# Redesigning a minibinder against a Pseudomonadota 3'-5' exonuclease

Target exonuclease sequence: MNTFYLDTETTGLHPATDELVEIAVVDDAGNIVLDTLLRPAESTAWPDAQRIHGISPDDVAMAPTREDVLPELLALVTGARLVIYNADFDLGFLPEVATAADQVSCCMLDFAEHIGDWNDYRWHKLDSAANYVGFHWPGSKHRAAADALACRAVWQYLRRQDDQP

Starting binder sequence: MIELTEIVRYPDSITFTFKKDGDALYVYVAGDNIYAYPDAYAEENSITAEDAKEAREEAREIANQ

Co-folded model of the target and the binder:
Amino acid sequence: MNTFYLDTETTGLHPATDELVEIAVVDDAGNIVLDTLLRPAESTAWPDAQRIHGISPDDVAMAPTREDVLPELLALVTGARLVIYNADFDLGFLPEVATAADQVSCCMLDFAEHIGDWNDYRWHKLDSAANYVGFHWPGSKHRAAADALACRAVWQYLRRQDDQP
Amino acid sequence: MIELTEIVRYPDSITFTFKKDGDALYVYVAGDNIYAYPDAYAEENSITAEDAKEAREEAREIANQ
């Protein structure tokens, strides 16, 4: 079963009213196998989200739509393990992906379990988890490909801990 | 400790906002799906896995009313 790491960028936090502006998928070897901006159907500006990920309305003006990319995305993840940091956030925007993948794992929850001696099993943001495992960021944080690579690094670290005698 | 602060109803979904010590957890209910996630753009916060479980249960109960 192939393992892929997925991350998205959005116009905001709410799938009911916000839309995707970027998707990336990384394979287990660290190759970026999907990396695309997306043009939202309704949204015309997203200043709060733009401050975080740097993607402007102008950046996506000529990008494919979510519907243009979805067949390629589903073909990649069908029958695979999909690993996402904070999976319920991204899956709210991509419920089709949850159906197509054989398995979805939330790396954020697995990392929180690993740190579990800190009381209450609180969640840690990706940046903190990536720094904990020694990931070196290849560029801007909060871009989908960079974040998917960080998620991969955290996940592979956790799997190596499981393999230790 | 985690407290429901806002409910927004749409024709085919409901969005819940929960707060704990100023930190947000969102629950998105659409059809049979329930998604619970902390604020993806926030710093590390006080929200725990148990808080999310309680929020999902409360949201599910309200959505079924």

Every structure and binding effect described here was predicted by computation, not measured.

## Asp37 and Trp40

With aspartate in place of Tyr37 and tryptophan in place of Ala40, the binder was predicted to grip far worse than the starting design. On its fourth strand, Tyr37 had hydrogen-bonded to the backbone of target Leu13 and lain against Asp88 and Phe89, while Ala40, in the following loop, had touched Phe89. The variant had no reliable pose, perhaps because a carboxylate sat badly near target Asp88 or tryptophan lacked room.

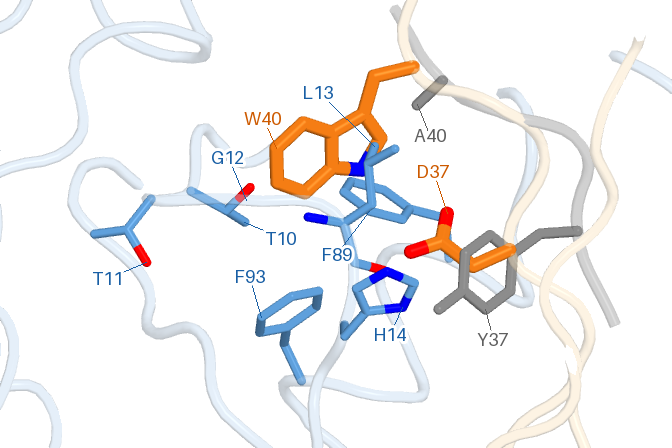
Asp37 and Trp40 laid onto the earlier pose near target Leu13 and Phe89, with old side chains gray, new ones orange and target residues blue. Only one of the repeated predictions is pictured each time, with dashes for its possible hydrogen bonds; a bond that most other predictions lack is treated as absent in the text.

## Phe38

Phenylalanine in place of the binder's loop residue Pro38 seemed to enhance predicted affinity and was kept. It retained proline's contacts with target Met108 and Trp123, reached Asn86 and Leu109, and hydrogen-bonded to Asn86 through its backbone. A larger nonpolar side chain and a freed backbone NH probably both suited this spot, although other binder residues lost contact with Trp123.

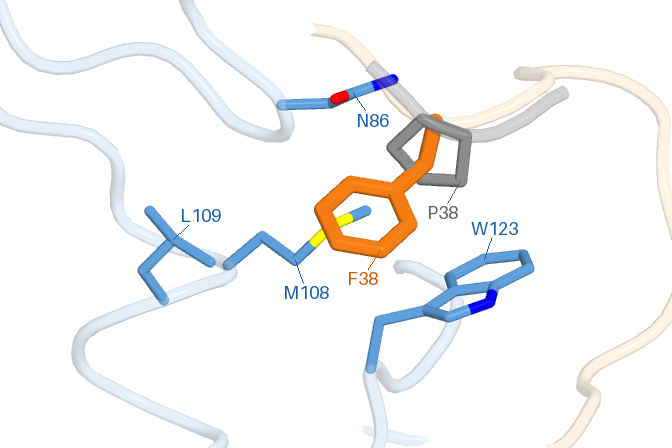
Phe38 in place of proline, with target Asn86, Met108, Leu109 and Trp123.

## Pro41 and Ala44

Proline in place of Tyr41 and alanine in place of Glu44 gave a variant expected to bind far more weakly than the best design so far. In the binder's loop, Tyr41 had rested on target Leu13 and Ile52, whereas proline met Trp123. Alanine lost glutamate's hydrogen bonds to target Ser128 and the Lys125 backbone. Either loss could have been responsible.

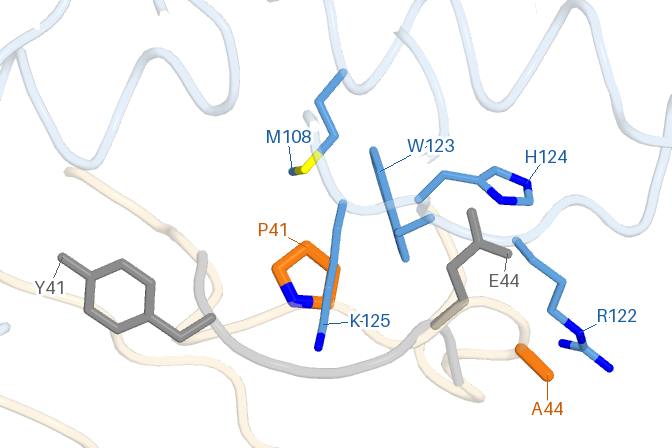
Pro41 and Ala44 near target Trp123 and Lys125, with the old binder laid onto the new pose.

## Glu28, Phe37 and Lys56

Once glutamate stood in place of Tyr28, phenylalanine in place of Tyr37 and lysine in place of Arg56, the modelled grip was far looser. No dependable pose emerged. Tyr28, on the binder's third strand, had covered target Pro15, Ala16 and Gly92, an unpromising surface for a charge. The changes also removed Tyr37's hydroxyl and altered the helix residue that had formed a salt bridge with target Asp88.

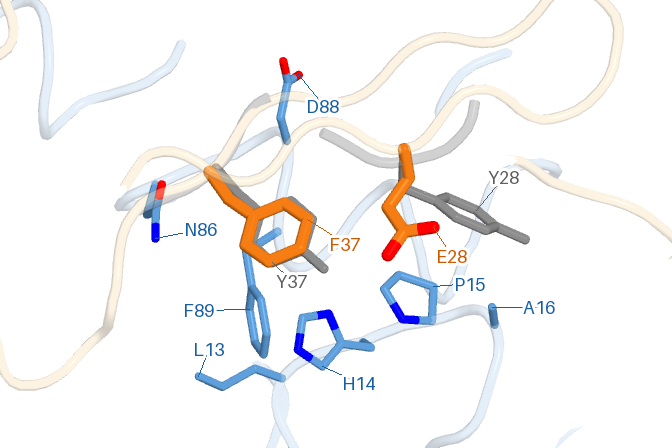
Glu28 and Phe37, with target Leu13, Pro15, Ala16 and Phe89.

## Ser15, Phe37 and Tyr44

With serine in place of Thr15, phenylalanine in place of Tyr37 and tyrosine in place of Glu44, the binder gripped far worse in the model. Phe37 still lay against target Pro15, Asp88 and Phe89 but lacked the hydrogen bonds to Leu13 and His14. Tyr44 gave up those to target Lys125 and Ser128. Position 15, on the second strand, made little contact either way, so the missing hydrogen bonds seemed the likelier cause.

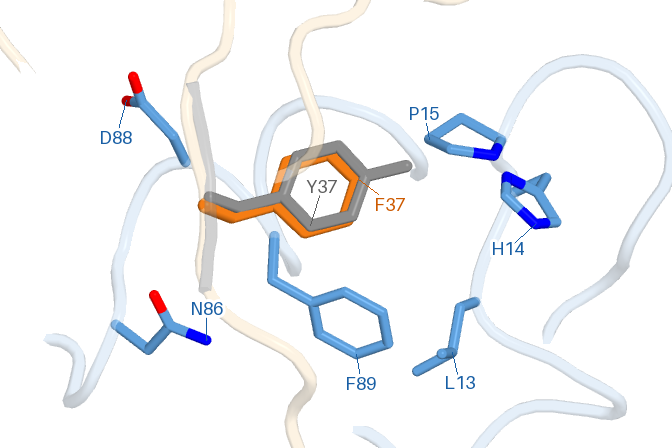
Phe37 in place of tyrosine, with target Leu13, His14, Pro15, Asp88 and Phe89.

## Ser26, Ile28 and Ala56

Serine in place of Tyr26, isoleucine in place of Tyr28 and alanine in place of Arg56 seemed to diminish computed affinity sharply. The variant could not be placed with confidence. It had shed two third-strand rings that covered target His14, Pro15, Ala16 and Gly92, along with the charge that paired with Asp88.

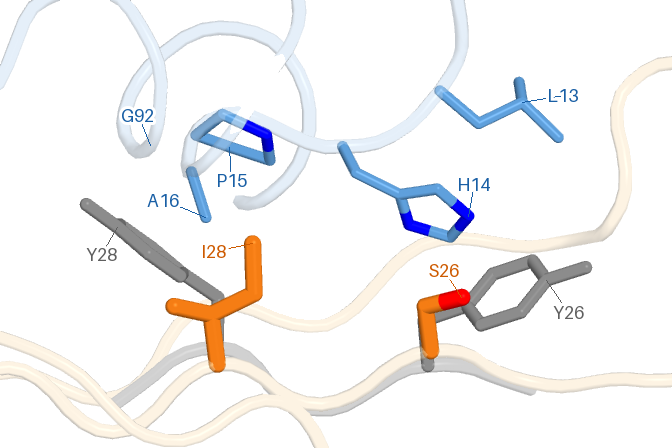
Ser26 and Ile28 laid onto the earlier pose, near target His14, Pro15, Ala16 and Gly92.

## Trp41 and Leu49

The variant with tryptophan in place of Tyr41 and leucine in place of Ala49 was expected to bind more tightly, and became the best design so far. Trp41 kept target Leu13 and Ile52 and added Gly12 and the target's own Ala49. In the binder's helix, alanine had only grazed target Leu109, but leucine settled against Leu109, Ala112 and Tyr121, with a backbone hydrogen bond to Tyr121. Both plausibly buried more nonpolar surface, though their shares were not separated.

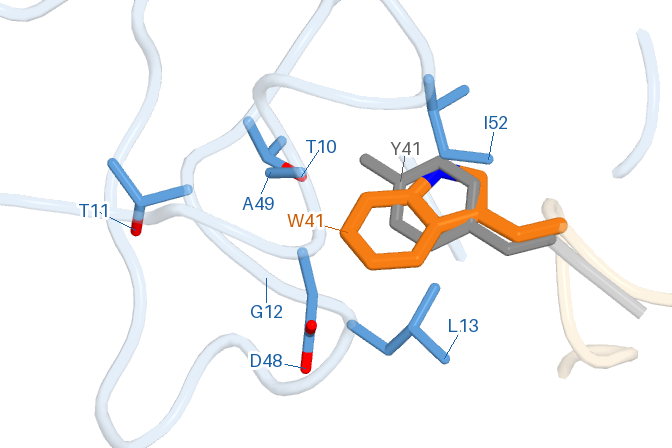
Trp41 in place of tyrosine, with target Gly12, Leu13, Ala49 and Ile52.

## Ile36, Leu37 and Trp39

Once isoleucine stood in place of Ala36, leucine in place of Tyr37 and tryptophan in place of Asp39, the predicted grip was far looser, with no trustworthy pose. On the binder's fourth strand, Ala36 had made a backbone hydrogen bond to target Asp88, while loop residue Asp39 had made little contact. Leucine could not supply Tyr37's side-chain hydrogen bonding, and the added bulk on either side may have crowded the site.

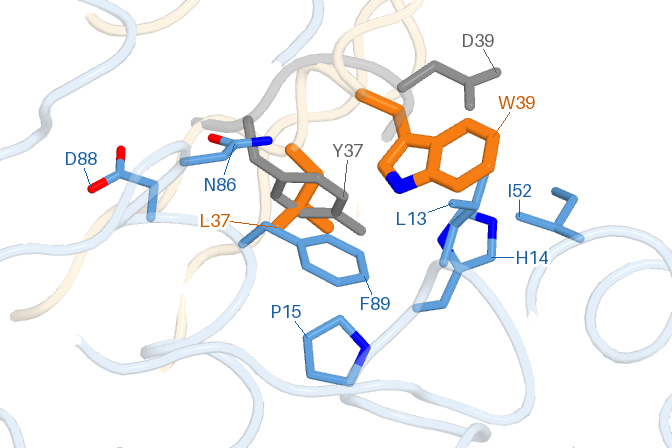
Leu37 and Trp39, with target Leu13, His14, Asp88 and Phe89.

## Asp49

With aspartate in place of Leu49, the binder was predicted to grip far worse. This helix position lost target Leu109, Ala112 and Tyr121, only brushing Trp123, and the pose shifted. As the sole change, it suggested that this largely nonpolar patch favored a hydrophobic side chain over a carboxylate, which is costly to strip of water.

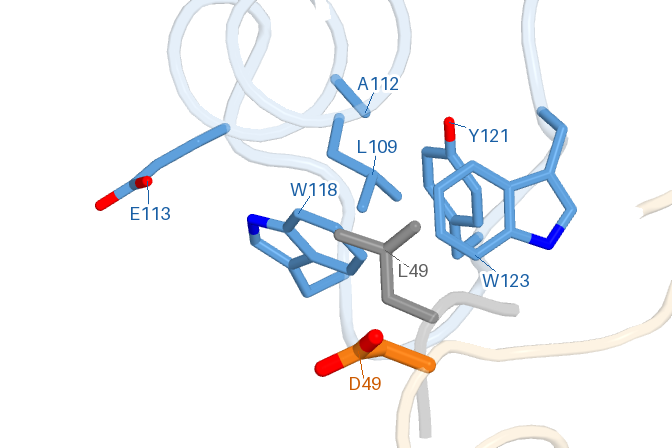
Asp49 in place of leucine, with target Leu109, Ala112, Tyr121 and Trp123.

## Trp10 and Met37

Tryptophan in place of Tyr10 and methionine in place of Tyr37 seemed to diminish modelled affinity greatly. On the binder's first strand, Tyr10 had leaned on target Ala16 and Thr17. Methionine offered neither the ring nor the hydroxyl of Tyr37, but with no credible pose, neither change could be singled out.

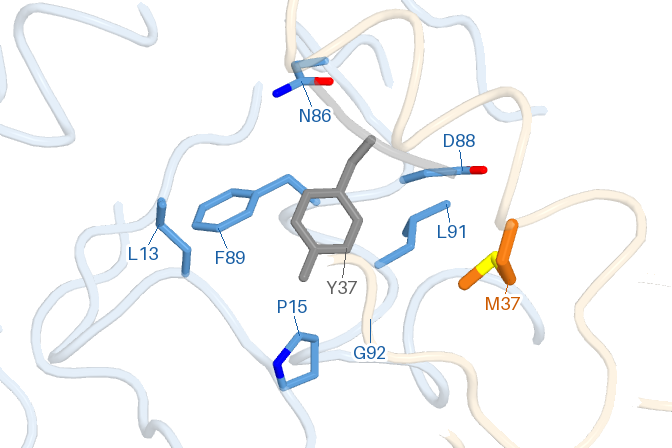
Met37 laid onto the earlier pose, near target Leu13, Pro15, Asp88 and Phe89.

## Tyr39, Trp42 and Phe45

Tyrosine in place of Asp39, tryptophan in place of Ala42 and phenylalanine in place of Asn45 gave a variant expected to bind far more weakly. Tyr39 reached target Leu13, and Phe45 spread over Met108, Trp123, His124 and Lys125. However, Trp42 lost alanine's contact with Trp123, and the unchanged Trp41 left target Gly12, Leu13 and Ala49. The new rings may have distorted the binder's loop at the expense of an existing anchor.

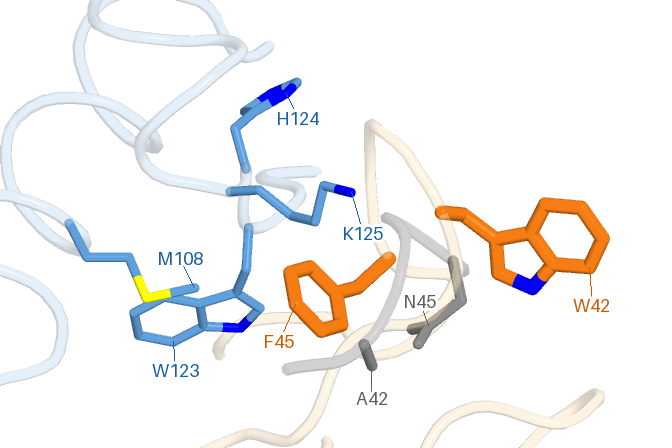
Trp42 and Phe45, with target Met108, Trp123, His124 and Lys125.

## Leu47

Once leucine stood in place of Ile47, the binder was predicted to grip about as tightly as the best design so far, which was retained. Isoleucine, late in the binder's loop, had only skimmed target Arg122 and Trp123. Leucine made a backbone-to-backbone hydrogen bond with Trp123, but binder Glu44 lost contact with His124, and no net benefit emerged.

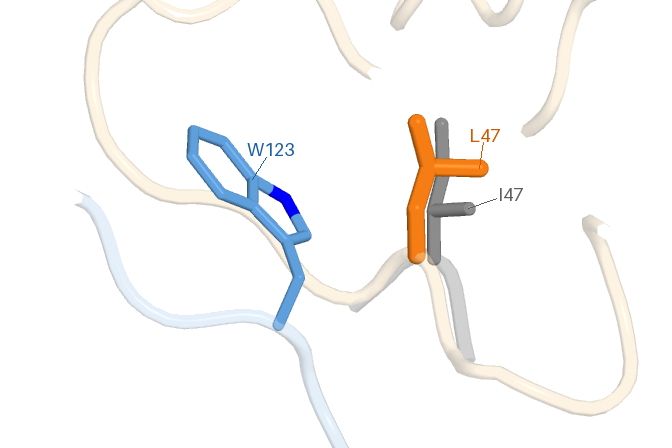
Leu47 in place of isoleucine, beside target Trp123.

## Thr43

With threonine in place of Glu43, the computed grip was about the same, and the change was not kept. The binder's loop lost its salt bridge to target Lys125, and neighboring Glu44 also let go of that lysine. Binder Asp23 gained a hydrogen bond to target Trp123, so the salt bridge was either of little value or compensated.

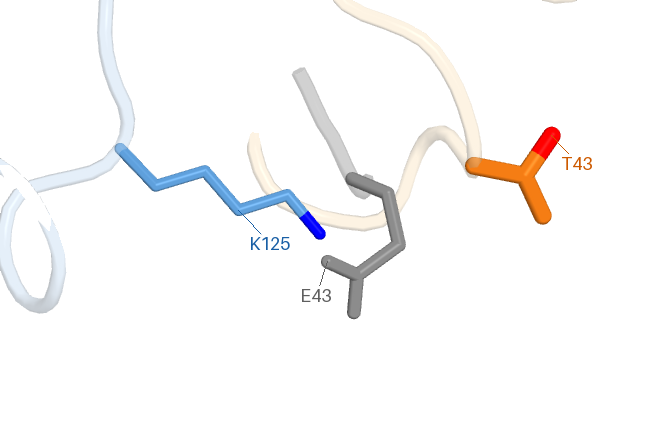
Thr43 in place of glutamate, beside target Lys125.

## Pro40, Asp44 and Leu47

Proline in place of Ala40, aspartate in place of Glu44 and leucine in place of Ile47 seemed to enhance predicted affinity, and all three were carried forward. Where alanine had by now made little contact, Pro40 nestled against target Leu13 and Phe89, possibly also stiffening the binder's loop. Asp44 kept the hydrogen bonds to target Ser128 and the Lys125 backbone, though it lost a salt bridge to Arg122. Leu47 again bonded to Trp123's backbone, but having been neutral alone, it was unlikely to explain the gain by itself.

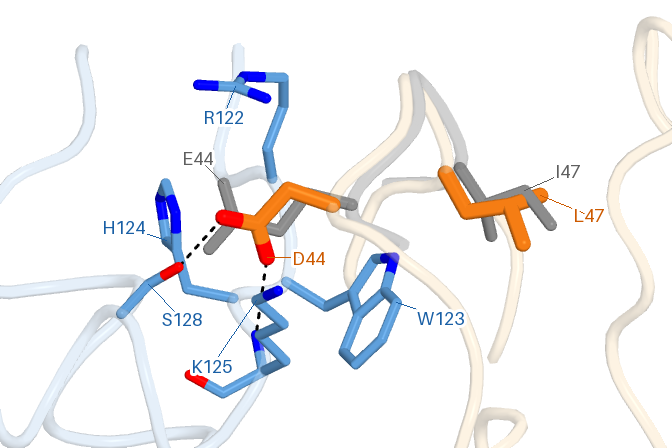
Asp44 and Leu47, with target Arg122, Trp123, Lys125 and Ser128.

## Thr35, Tyr38 and Met47

The variant with threonine in place of Tyr35, tyrosine in place of Phe38 and methionine in place of Leu47 was expected to bind more weakly than the best design so far. On the binder's fourth strand, Tyr35 had covered target Asp88, Leu91 and Gly92, but threonine reached only Asp88. Tyr38 and Met47 preserved their predecessors' contacts, making the smaller residue at 35 the leading suspect.

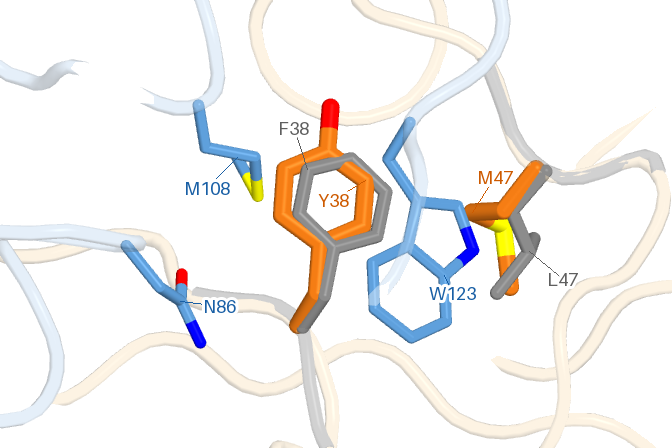
Tyr38 and Met47, with target Asn86, Met108 and Trp123.

## Phe35, Ala47 and Ile49

Once phenylalanine stood in place of Tyr35, alanine in place of Leu47 and isoleucine in place of Leu49, the modelled grip was looser. Phe35 and Ile49 met the same target residues as before. Ala47 lost the backbone hydrogen bond to target Trp123, and binder Ala42 also left that tryptophan, hinting at a less well seated loop.

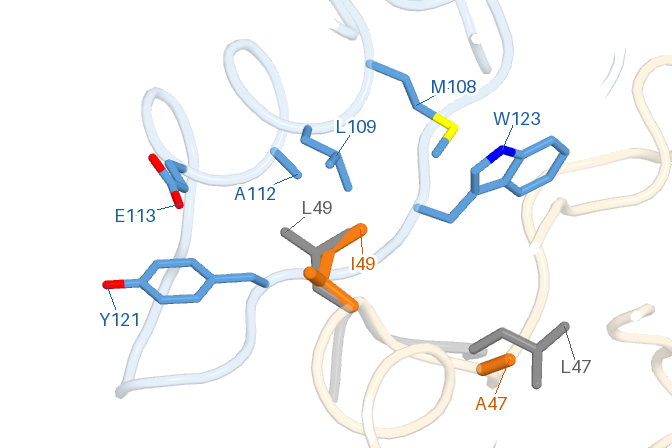
Ala47 and Ile49, with target Leu109, Ala112, Tyr121 and Trp123.

## Asn36, Val41 and Thr44

With asparagine in place of Ala36, valine in place of Trp41 and threonine in place of Asp44, the binder was predicted to grip worse. Asn36 kept the backbone hydrogen bond to target Asp88. Valine reached only Ile52 of tryptophan's target partners, and threonine lost the bonds to Lys125 and Ser128. Both loop changes probably contributed.

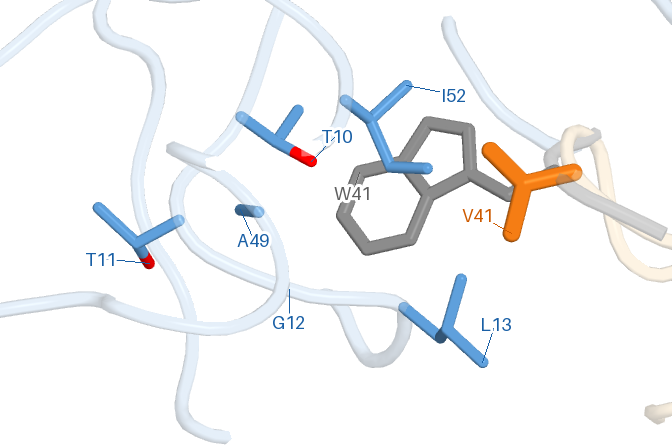
Val41 in place of tryptophan, with target Gly12, Leu13, Ala49 and Ile52.

## Trp10, Arg37 and Phe47

Tryptophan in place of Tyr10, arginine in place of Tyr37 and phenylalanine in place of Leu47 seemed to diminish computed affinity severely. Yet all three kept their predecessors' contacts, including the hydrogen bond from position 37 to the backbone of target Leu13. Elsewhere, packing on target His14, Gly92 and Lys125 was lost, but the contacts did not readily explain so large a drop.

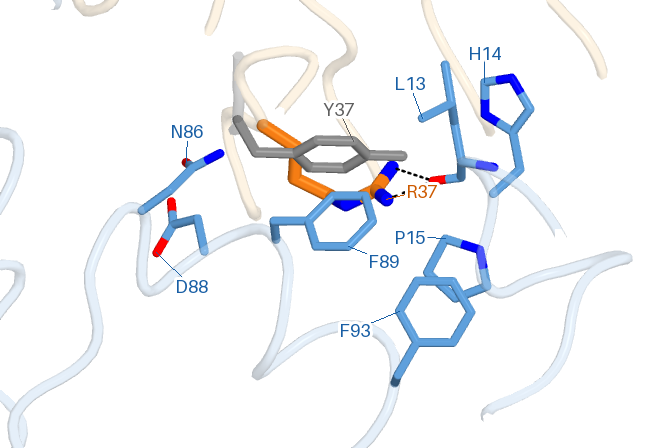
Arg37 in place of tyrosine, with target Leu13, Pro15, Asp88 and Phe89.

## What the predictions favored for this target

The best design overall carried Phe38, Pro40, Trp41, Asp44, Leu47 and Leu49. It had a confidently modelled interface and was predicted to bind far better than the starting design.

Final binder sequence: MIELTEIVRYPDSITFTFKKDGDALYVYVAGDNIYAYFDPWAEDNSLTLEDAKEAREEAREIANQ

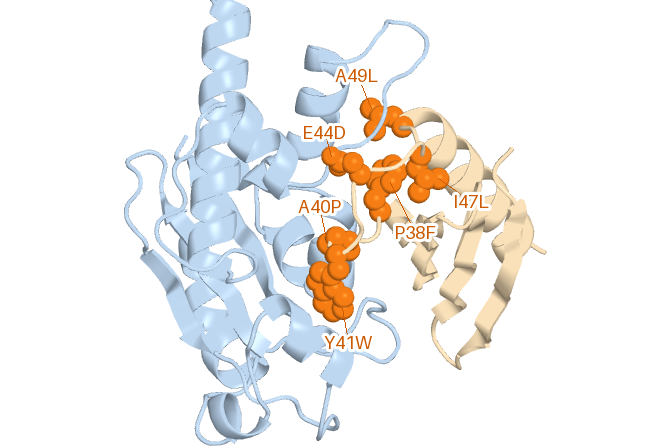
The final complex, with the target pale blue, the binder pale orange and side chains that differ from the start as orange spheres.

The predictions favored nonpolar bulk at particular binder positions: phenylalanine at 38 against target Met108 and Trp123, tryptophan at 41 against Leu13 and Ile52, and leucine at 49 against Leu109, Ala112 and Tyr121. Single changes supported the choices at 38 and 49, while Trp41, and Pro40 beside target Phe89, gained only in combination.

They also favored keeping the binder's strand tyrosines at 10, 26, 28, 35 and especially 37, which paired ring packing with a hydrogen bond to the backbone of target Leu13. Every variant lacking Tyr37 fared far worse, although each carried other changes. The preferred polar residues were a carboxylate at 44, facing target Ser128 and the Lys125 backbone, and Arg56, facing Asp88, though neither was tested alone. The salt bridge from binder Glu43 appeared dispensable, and leucine and isoleucine performed alike at 47.

The clearest thing to avoid was aspartate at binder position 49. The predictions also argued against shrinking the aromatic side chains or crowding rings into loop positions 39, 42 and 45 together, where new contacts came at the cost of established ones.